Substitutions in a nanobody against a Vagococcus lutrae glutaredoxin family protein

The target is a glutaredoxin family protein from Vagococcus lutrae: MKIKLYTTDSICPKCKLTKRKLNDMQLNYLEIIATDEDKKLLKEKGFLEFPVIVLNDNWEESWSGYRVDKLNELKE

The starting nanobody, numbered sequentially along its chain: QVQLVETGGGLVQAGGSLRLSCAASGSISSIYGVGWFRQAPGKEREFVATINWKYGFPYYADSVKGRFTISRDNGKNMVYLQMHSLKPEDTAIYYCAAREGLGSRREEKYKYWGQGTQVTVSS

Backbone model:
Amino acid sequence: MKIKLYTTDSICPKCKLTKRKLNDMQLNYLEIIATDEDKKLLKEKGFLEFPVIVLNDNWEESWSGYRVDKLNELKE
Amino acid sequence: QVQLVETGGGLVQAGGSLRLSCAASGSISSIYGVGWFRQAPGKEREFVATINWKYGFPYYADSVKGRFTISRDNGKNMVYLQMHSLKPEDTAIYYCAAREGLGSRREEKYKYWGQGTQVTVSS
């Protein structure tokens, strides 16, 4: 399973919480610090907050914000 | 608590087109994704396509990429499967299914199922 985590270089408490949860679950992820271009594309896709998570390069399995319910599904 | 009803199946010649519709009703606020599976005679049911309910991102089986388009109209609680360039091997019962969580291609993650609609593609 491939986990991409889009974050921002500004203060992002939900990014920190998400990374902590993933680390506690011993799940590897690729962090992408969003460029201005990335932020524009994510907003066009309908994401209104960071972090944005995408599984297996499948945007159909994606969410934004701190979603403990979705994170817990990753170990199932 | 979620009911799904498929329509739009029928008989079509190879190379033709059909559009399947799936109407969702009930406790639809819990739905994460809605997709289509199909089952040909004597074969296991297989994934076709799915769409994220909130964002509308599609995901397709390799066998249908470029030929099928899944879309949604959340104002009408409808999901559509537009099928083009149909082949005899697309002949199957097509099922609309909904899931509350992750697992786009995993049939066992889809909690709610319609009764199916027959698509028959003649050569």

All structures and outcomes here are computed predictions rather than measurements.

Q: The nanobody's L102, in CDR3, lies against target L55, E61, W63, K70 and E73, and its backbone hydrogen-bonds to E73. Is the L102N mutant worth synthesizing for tighter binding?

A: No, it is predicted to bind far worse, and the starting design remains the incumbent. The mutant cannot be placed reliably on the target. A polar amide is probably a poor substitute for leucine beside the nonpolar side chains of target L55 and W63.

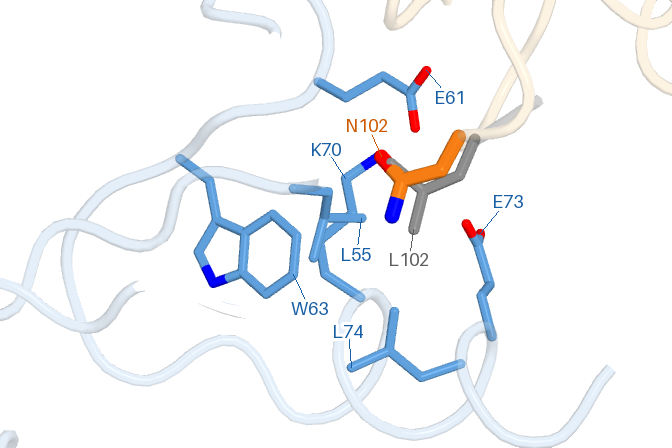
L102N, with the old side chain in gray, the new one in orange, and target L55, E61, W63, K70, E73 and L74 in blue. Each close-up shows one of several predicted models, with close polar atoms joined by dashes; the discussion ignores those that don't recur across predictions.

Q: G101, in CDR3, only grazes target E73. Which is expected to bind more tightly, the G101S mutant or the incumbent?

A: The mutant is, and it becomes the incumbent. The serine brushes target K70 and E73, too lightly to explain the gain. It may help by making the loop less flexible than glycine does.

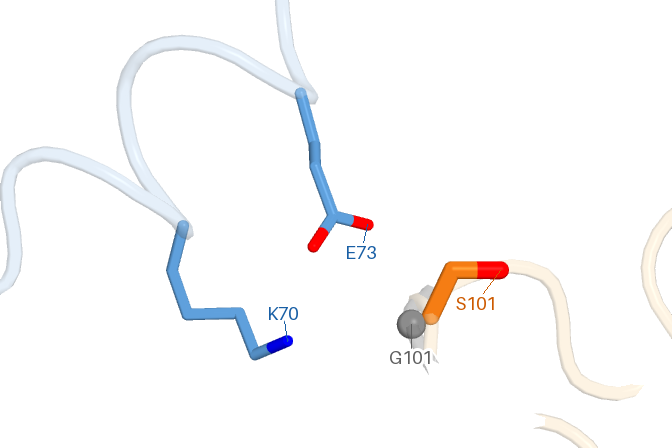
G101S beside target K70 and E73.

Q: Y59, in CDR2, rests against target N58 and E60. Is Y59W a gain or a loss for binding?

A: A large predicted loss, so tyrosine stays. Tryptophan keeps the contact with target E60 but not with N58. Some neighbouring contacts are gained, but hydrogen bonds disappear between the nanobody's N52 backbone and target E60, and between its S104 and target N58. In this setting the larger ring may disturb the surrounding polar network.

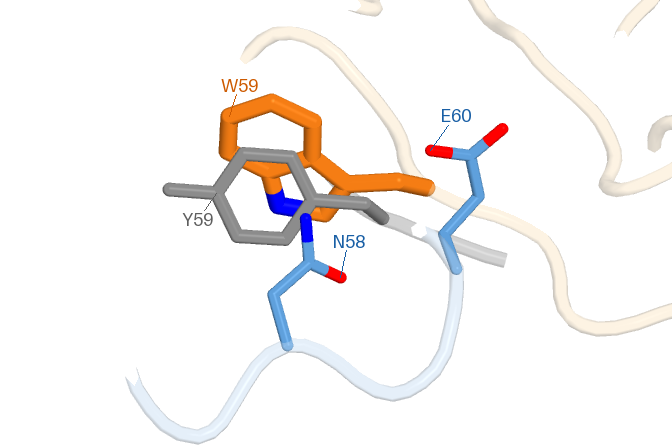
Y59W with target N58 and E60.

Q: V34 in CDR1 has no lasting target contact, while N52 in CDR2 packs against and hydrogen-bonds to target E60. In CDR3, E100 grazes target K70, and S101 grazes target K70 and E73. What is the verdict on V34M, N52Q, E100R and S101G together?

A: Unfavourable: predicted binding falls sharply, and none is kept. No dependable bound structure emerges. Lengthening the side chain at 52 and undoing the helpful serine are both plausible causes, but the four effects cannot be separated.

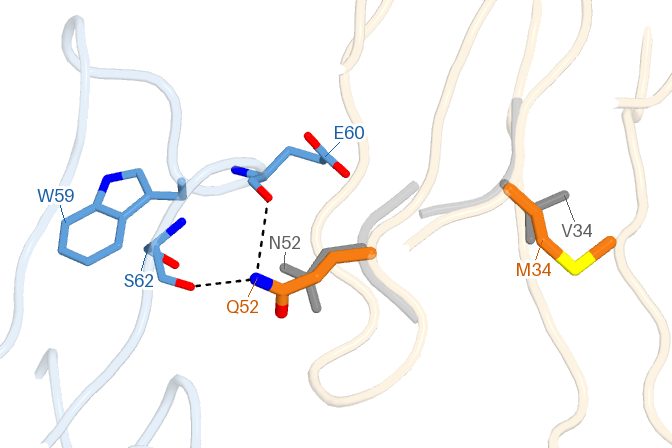
N52Q and V34M, shown with target W59, E60 and S62.

Q: S104, in CDR3, hydrogen-bonds to target N58 and E60 and sits against E61. Is S104R favourable or unfavourable for binding?

A: Strongly unfavourable in the prediction, so serine stays. Arginine touches target N58 and forms a salt bridge with E61, but the serine's hydrogen bonds are gone, as is the bond from the nanobody's N52 backbone to target E60. A complementary charge apparently cannot replace a small, closely fitted hydroxyl.

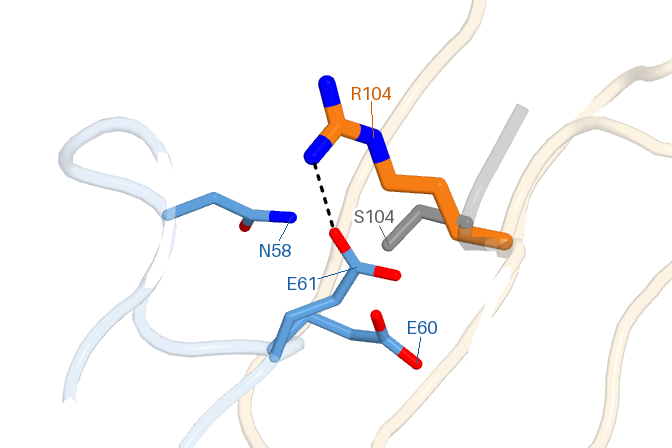
S104R among target N58, E60 and E61.

Q: F57, in CDR2, nestles against target K45, F47 and W59. Would F57Y be worth making to tighten binding?

A: No, it is expected to bind much more weakly and is dropped. Tyrosine gains a hydrogen bond to the backbone of target K45 and still touches K45 and W59, but loses F47. Accommodating the hydroxyl may draw the ring away from more valuable nonpolar packing.

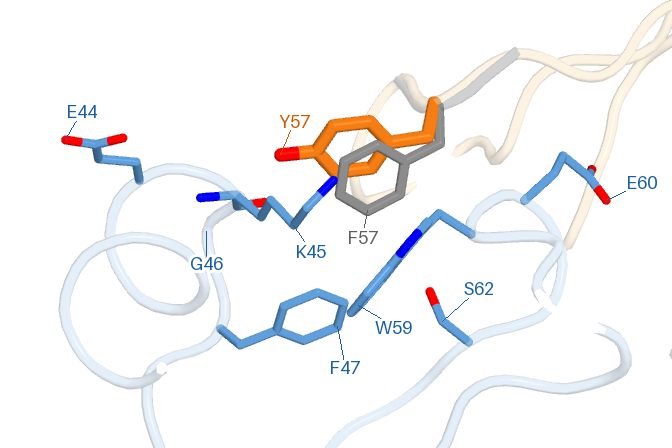
F57Y with nearby target residues, including K45, F47 and W59.

Q: Y32, in CDR1, hydrogen-bonds to the backbone of target S62 and leans on target K70. Between Y32R and the incumbent, which binds more tightly?

A: The incumbent, by a wide predicted margin. The mutant has no trustworthy placement from which to read contacts. Arginine removes the aromatic ring and would bring positive charge near target K70, either of which could hurt.

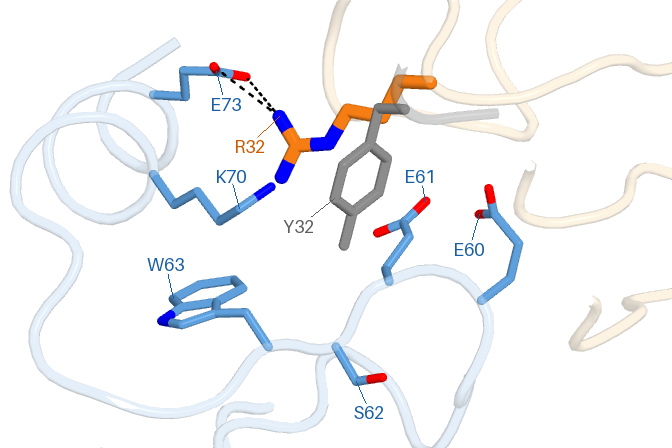
Y32R with target residues including E61, S62 and K70.

Q: I51, in CDR2, makes only glancing contact with target E60. Does I51L look like a gain or a loss?

A: A predicted loss, and isoleucine is retained. Leucine has no lasting target contact, yet its neighbours rearrange. Although new contacts appear, the nanobody's T50 loses its packing on target E60, its N52 loses a backbone hydrogen bond to that glutamate, and its S104 releases target N58. Isoleucine may help indirectly by holding CDR2 in position.

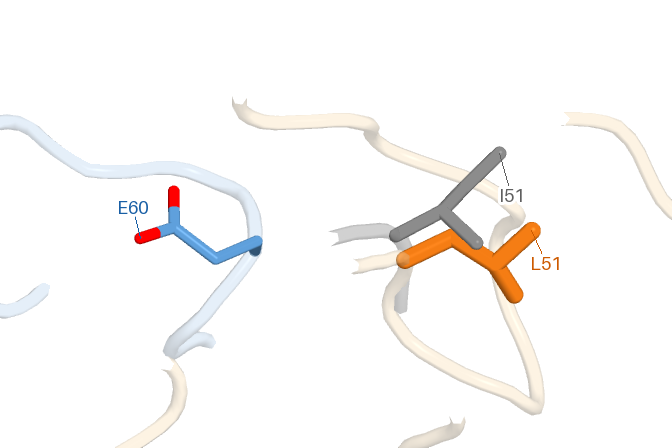
I51L near target E60.

Q: The nanobody's Y32 links to the backbone of target S62 and lies along target K70. What verdict does Y32N receive?

A: Unfavourable, with modelled binding far lower, so the incumbent stands. Asparagine hydrogen-bonds to target K70 but gives up both of the tyrosine's interactions. Elsewhere, new contacts, including a salt bridge from nanobody R99 to target E61, come with lost hydrogen bonds at nanobody N52 and S104. Since arginine also fares badly, the site probably needs tyrosine's combination of ring and hydroxyl.

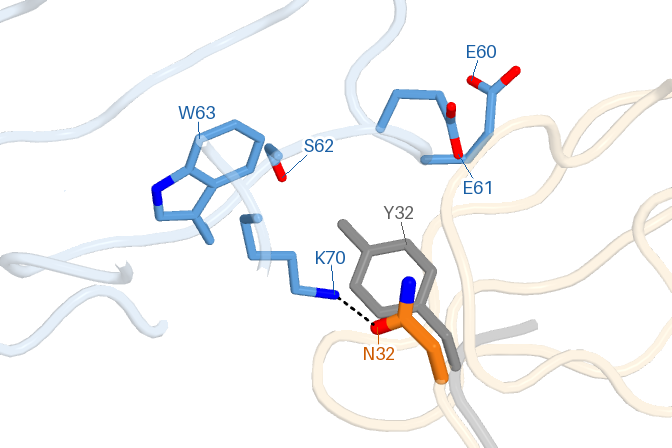
Y32N with target E60, E61, S62, W63 and K70.

Q: The nanobody's N52 sits against target E60, with hydrogen bonds involving the backbone of each. Is N52L favourable or unfavourable?

A: Unfavourable for predicted binding, and it is not kept. Leucine still touches target E60 but makes neither hydrogen bond. Among other shifts, the salt bridge from nanobody R99 moves from target E60 to E61, and nanobody Y59 and S104 lose their hold on target N58. The short amide seems to organize this polar patch in a way that a similarly sized hydrocarbon cannot.

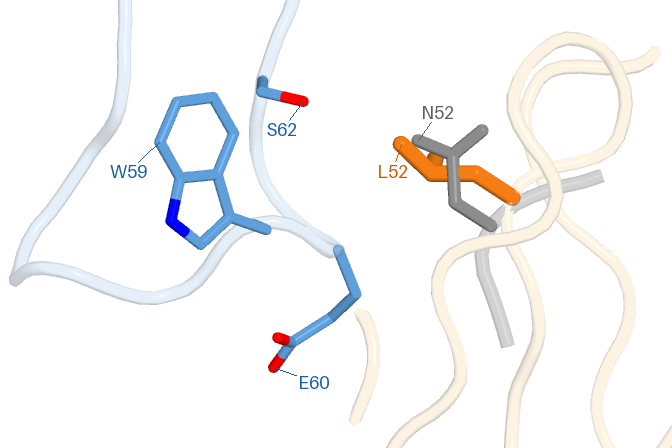
N52L beside target W59, E60 and S62.

Q: The ring of nanobody F57 contacts target K45, F47 and W59. If tighter binding is the goal, is F57L worth synthesizing?

A: Yes, it is predicted to bind better, and the incumbent now carries G101S and F57L. Leucine keeps the same partners, so the contacts alone do not explain the gain. Taken with F57Y, the result suggests that this patch prefers a wholly nonpolar side chain and fits a smaller one more easily.

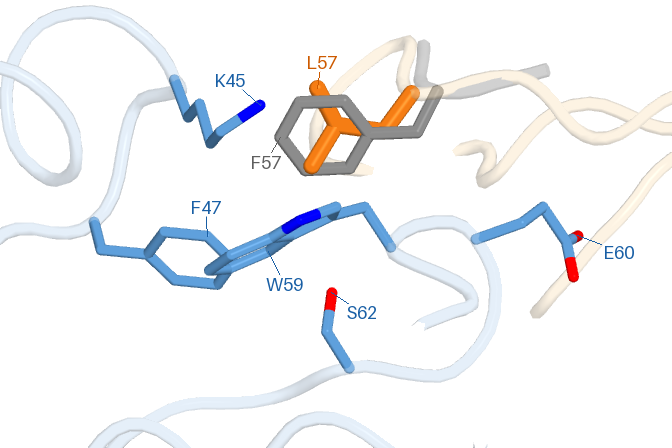
F57L with target residues including K45, F47 and W59.

Q: In this incumbent, nanobody Y59 still rests on target N58 and E60. Which binds more tightly, the incumbent or its Y59W mutant?

A: The incumbent, as the mutant is computed to be far weaker. Tryptophan reaches both target residues this time, but nanobody S104 loses its hydrogen bond to target E60. Again the bulkier ring seems to unsettle nearby polar contacts, and leucine at 57 is not enough to offset the cost.

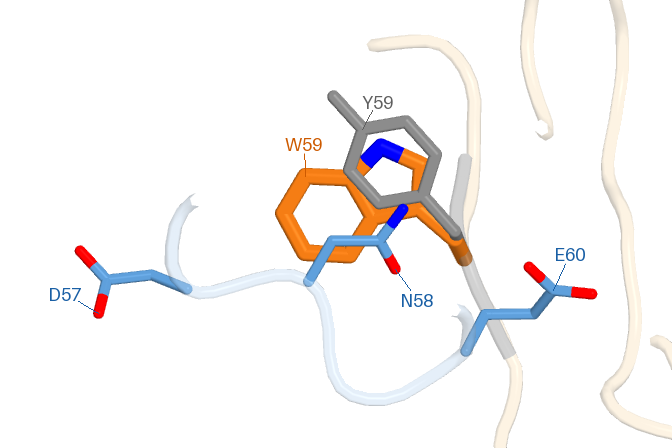
Y59W with target D57, N58 and E60.

Q: K109, in CDR3, just reaches target E76. Would you call K109R a gain or a loss?

A: Neither: predicted binding is about the same, and lysine stays. Arginine touches target E76 just as lightly, while nanobody Y32 gains a hydrogen bond to the backbone of target E60. Either positive side chain appears to serve at this loose contact.

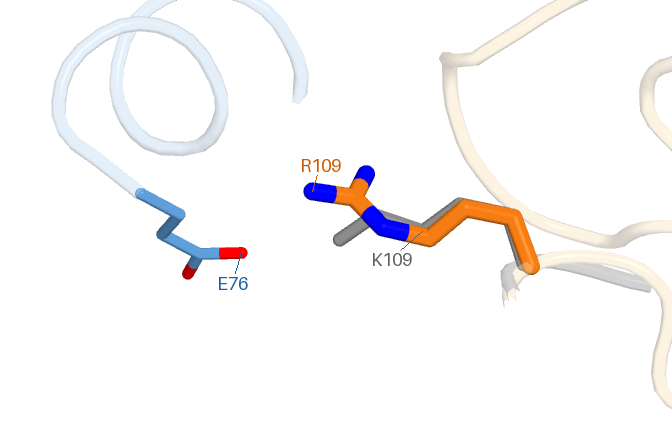
K109R near target E76.

Q: K54 in CDR2 and R105 in CDR3 have no persistent target contacts. Nanobody Y59 meets target N58 and E60, and nanobody L102 meets target L55, E61, W63, K70 and E73. What is the verdict on combining K54I, Y59W, L102I and R105E?

A: Favourable: predicted binding rises, and all four join the incumbent. The nanobody's I102 keeps the backbone hydrogen bond to target E73 and packs against target L55, E73 and L74. Its W59 touches target N58 and E60, while its I54 and E105 still make no stable contact. No single substitution can take the credit. Y59W was very costly alone, so its companions presumably either accommodate it or outweigh it.

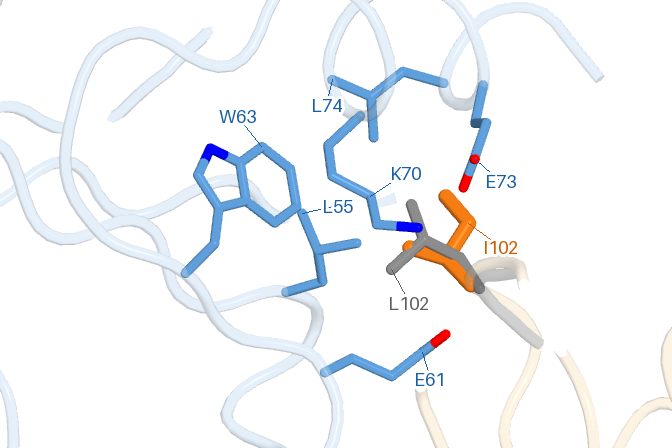
L102I among target L55, E61, W63, K70, E73 and L74.

Q: The nanobody's I102 now sits against target L55, E73 and L74, with its backbone bonded to E73. Is I102R favourable or unfavourable?

A: Predicted to be highly unfavourable, so isoleucine stays. Arginine gives up those contacts for a salt bridge with target E61, and the backbone of nanobody E100 loses its hydrogen bond to target K70. As with asparagine here, the likely cost is the loss of hydrophobic packing.

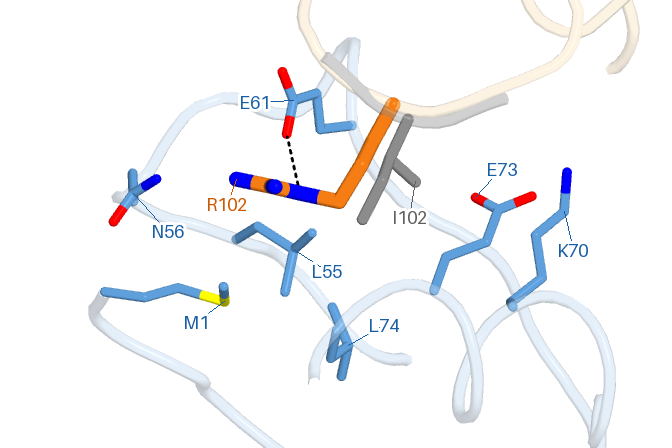
I102R with target residues including L55, E61, E73 and L74.

Q: The nanobody's W59 lies over target N58 and E60. Is W59I worth making for a tighter complex?

A: No, it is expected to bind far worse, and tryptophan is kept. The mutant settles into no convincing bound arrangement. Tyrosine and tryptophan each offer a broad, flat face, which a short, branched isoleucine probably cannot replace.

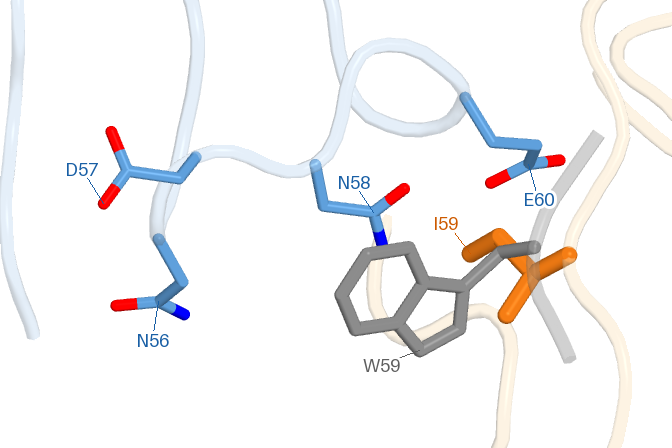
W59I in the nanobody, with target N56, D57, N58 and E60.

Q: Nanobody Y32 engages target S62 and K70, nanobody N52 bonds to target E60, and nanobody S101 skims target K70 and E73. Y55, in CDR2, covers target G46 and F47 and hydrogen-bonds to target S64. Which binds more tightly, the incumbent or a mutant with Y32K, N52T, Y55W and S101D?

A: The incumbent is predicted to, by a long way. The mutant's position on the target is too uncertain to show contacts. Earlier losses at 32 and 52 make those substitutions suspects, and aspartate at 101 could repel target E73, but none is tested alone.

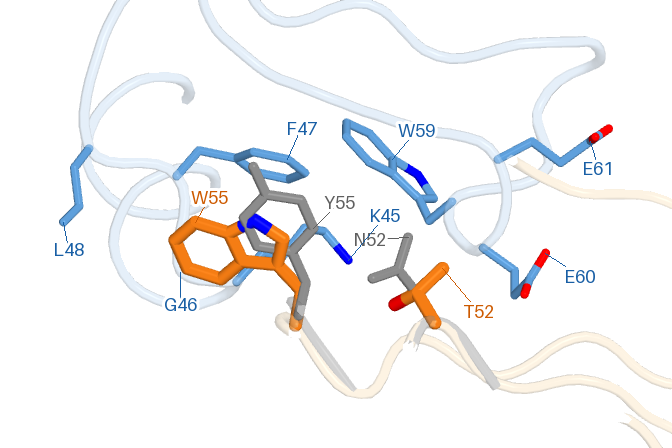
Y55W and N52T, with the mutant laid onto the earlier design's pose, near target residues including G46, F47 and E60.

Q: P58, in CDR2, has only a faint contact with target E60. What verdict would you give P58R?

A: Unfavourable: computed binding goes down, and proline stays. Arginine makes the same faint contact, which leaves the loss unexplained. Proline may steady the backbone between the nanobody's L57 and W59.

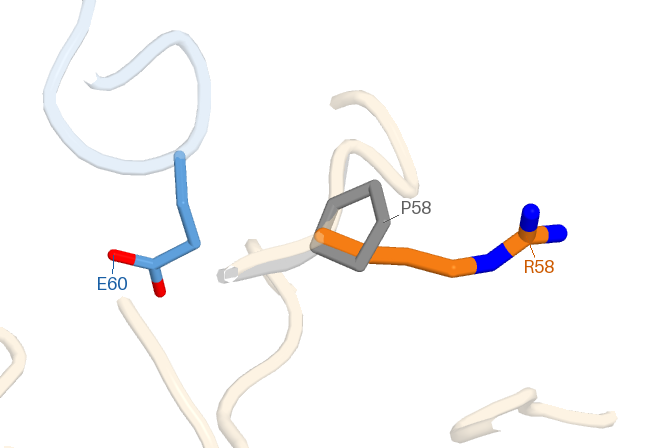
P58R near target E60.

The best design overall carries K54I, F57L, Y59W, G101S, L102I and R105E. It has a confidently modelled interface and is predicted to bind far better than the starting nanobody.

Its sequence: QVQLVETGGGLVQAGGSLRLSCAASGSISSIYGVGWFRQAPGKEREFVATINWIYGLPWYADSVKGRFTISRDNGKNMVYLQMHSLKPEDTAIYYCAARESIGSEREEKYKYWGQGTQVTVSS

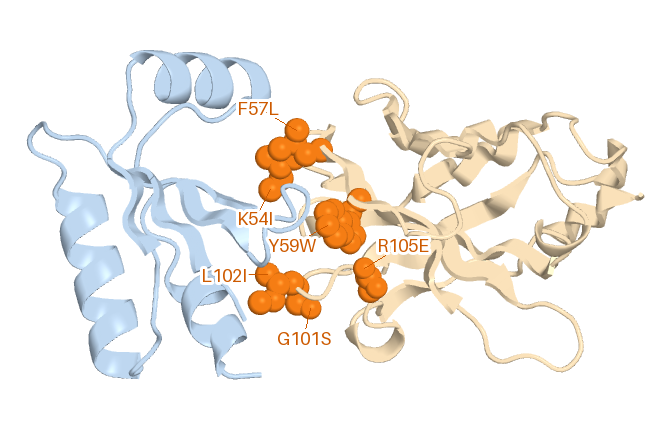
The whole final complex, with the target in pale blue, the nanobody in pale orange and the side chains that differ from the start as orange spheres.

The predictions favor a binder that preserves a polar network around target N58, E60 and E61. The nanobody's T50, N52 and S104 hydrogen-bond to target E60, its R99 adds a salt bridge, and the backbones of its G103 and S104 bond to target E61. Short polar side chains suit positions 52 and 104. Position 59 appears to need an aromatic ring, with tryptophan accepted only alongside other substitutions.

Around this network, they favor aliphatic side chains on two nonpolar patches: leucine at 57 against target K45, F47 and W59, and leucine or isoleucine at 102 against target L55 and its neighbours. Tyrosine is preferred at 32, beside target S62 and K70, and serine over glycine at 101. In the final model, nanobody Y55 also covers target G46 and F47, and nanobody K109 forms a salt bridge with target E76.

They disfavor polar groups at 57 or 102, and trading an established fit at 32, 102 or 104 for a new hydrogen bond or salt bridge. They also argue for keeping the nanobody's I51 and P58, which seem to matter despite hardly meeting the target.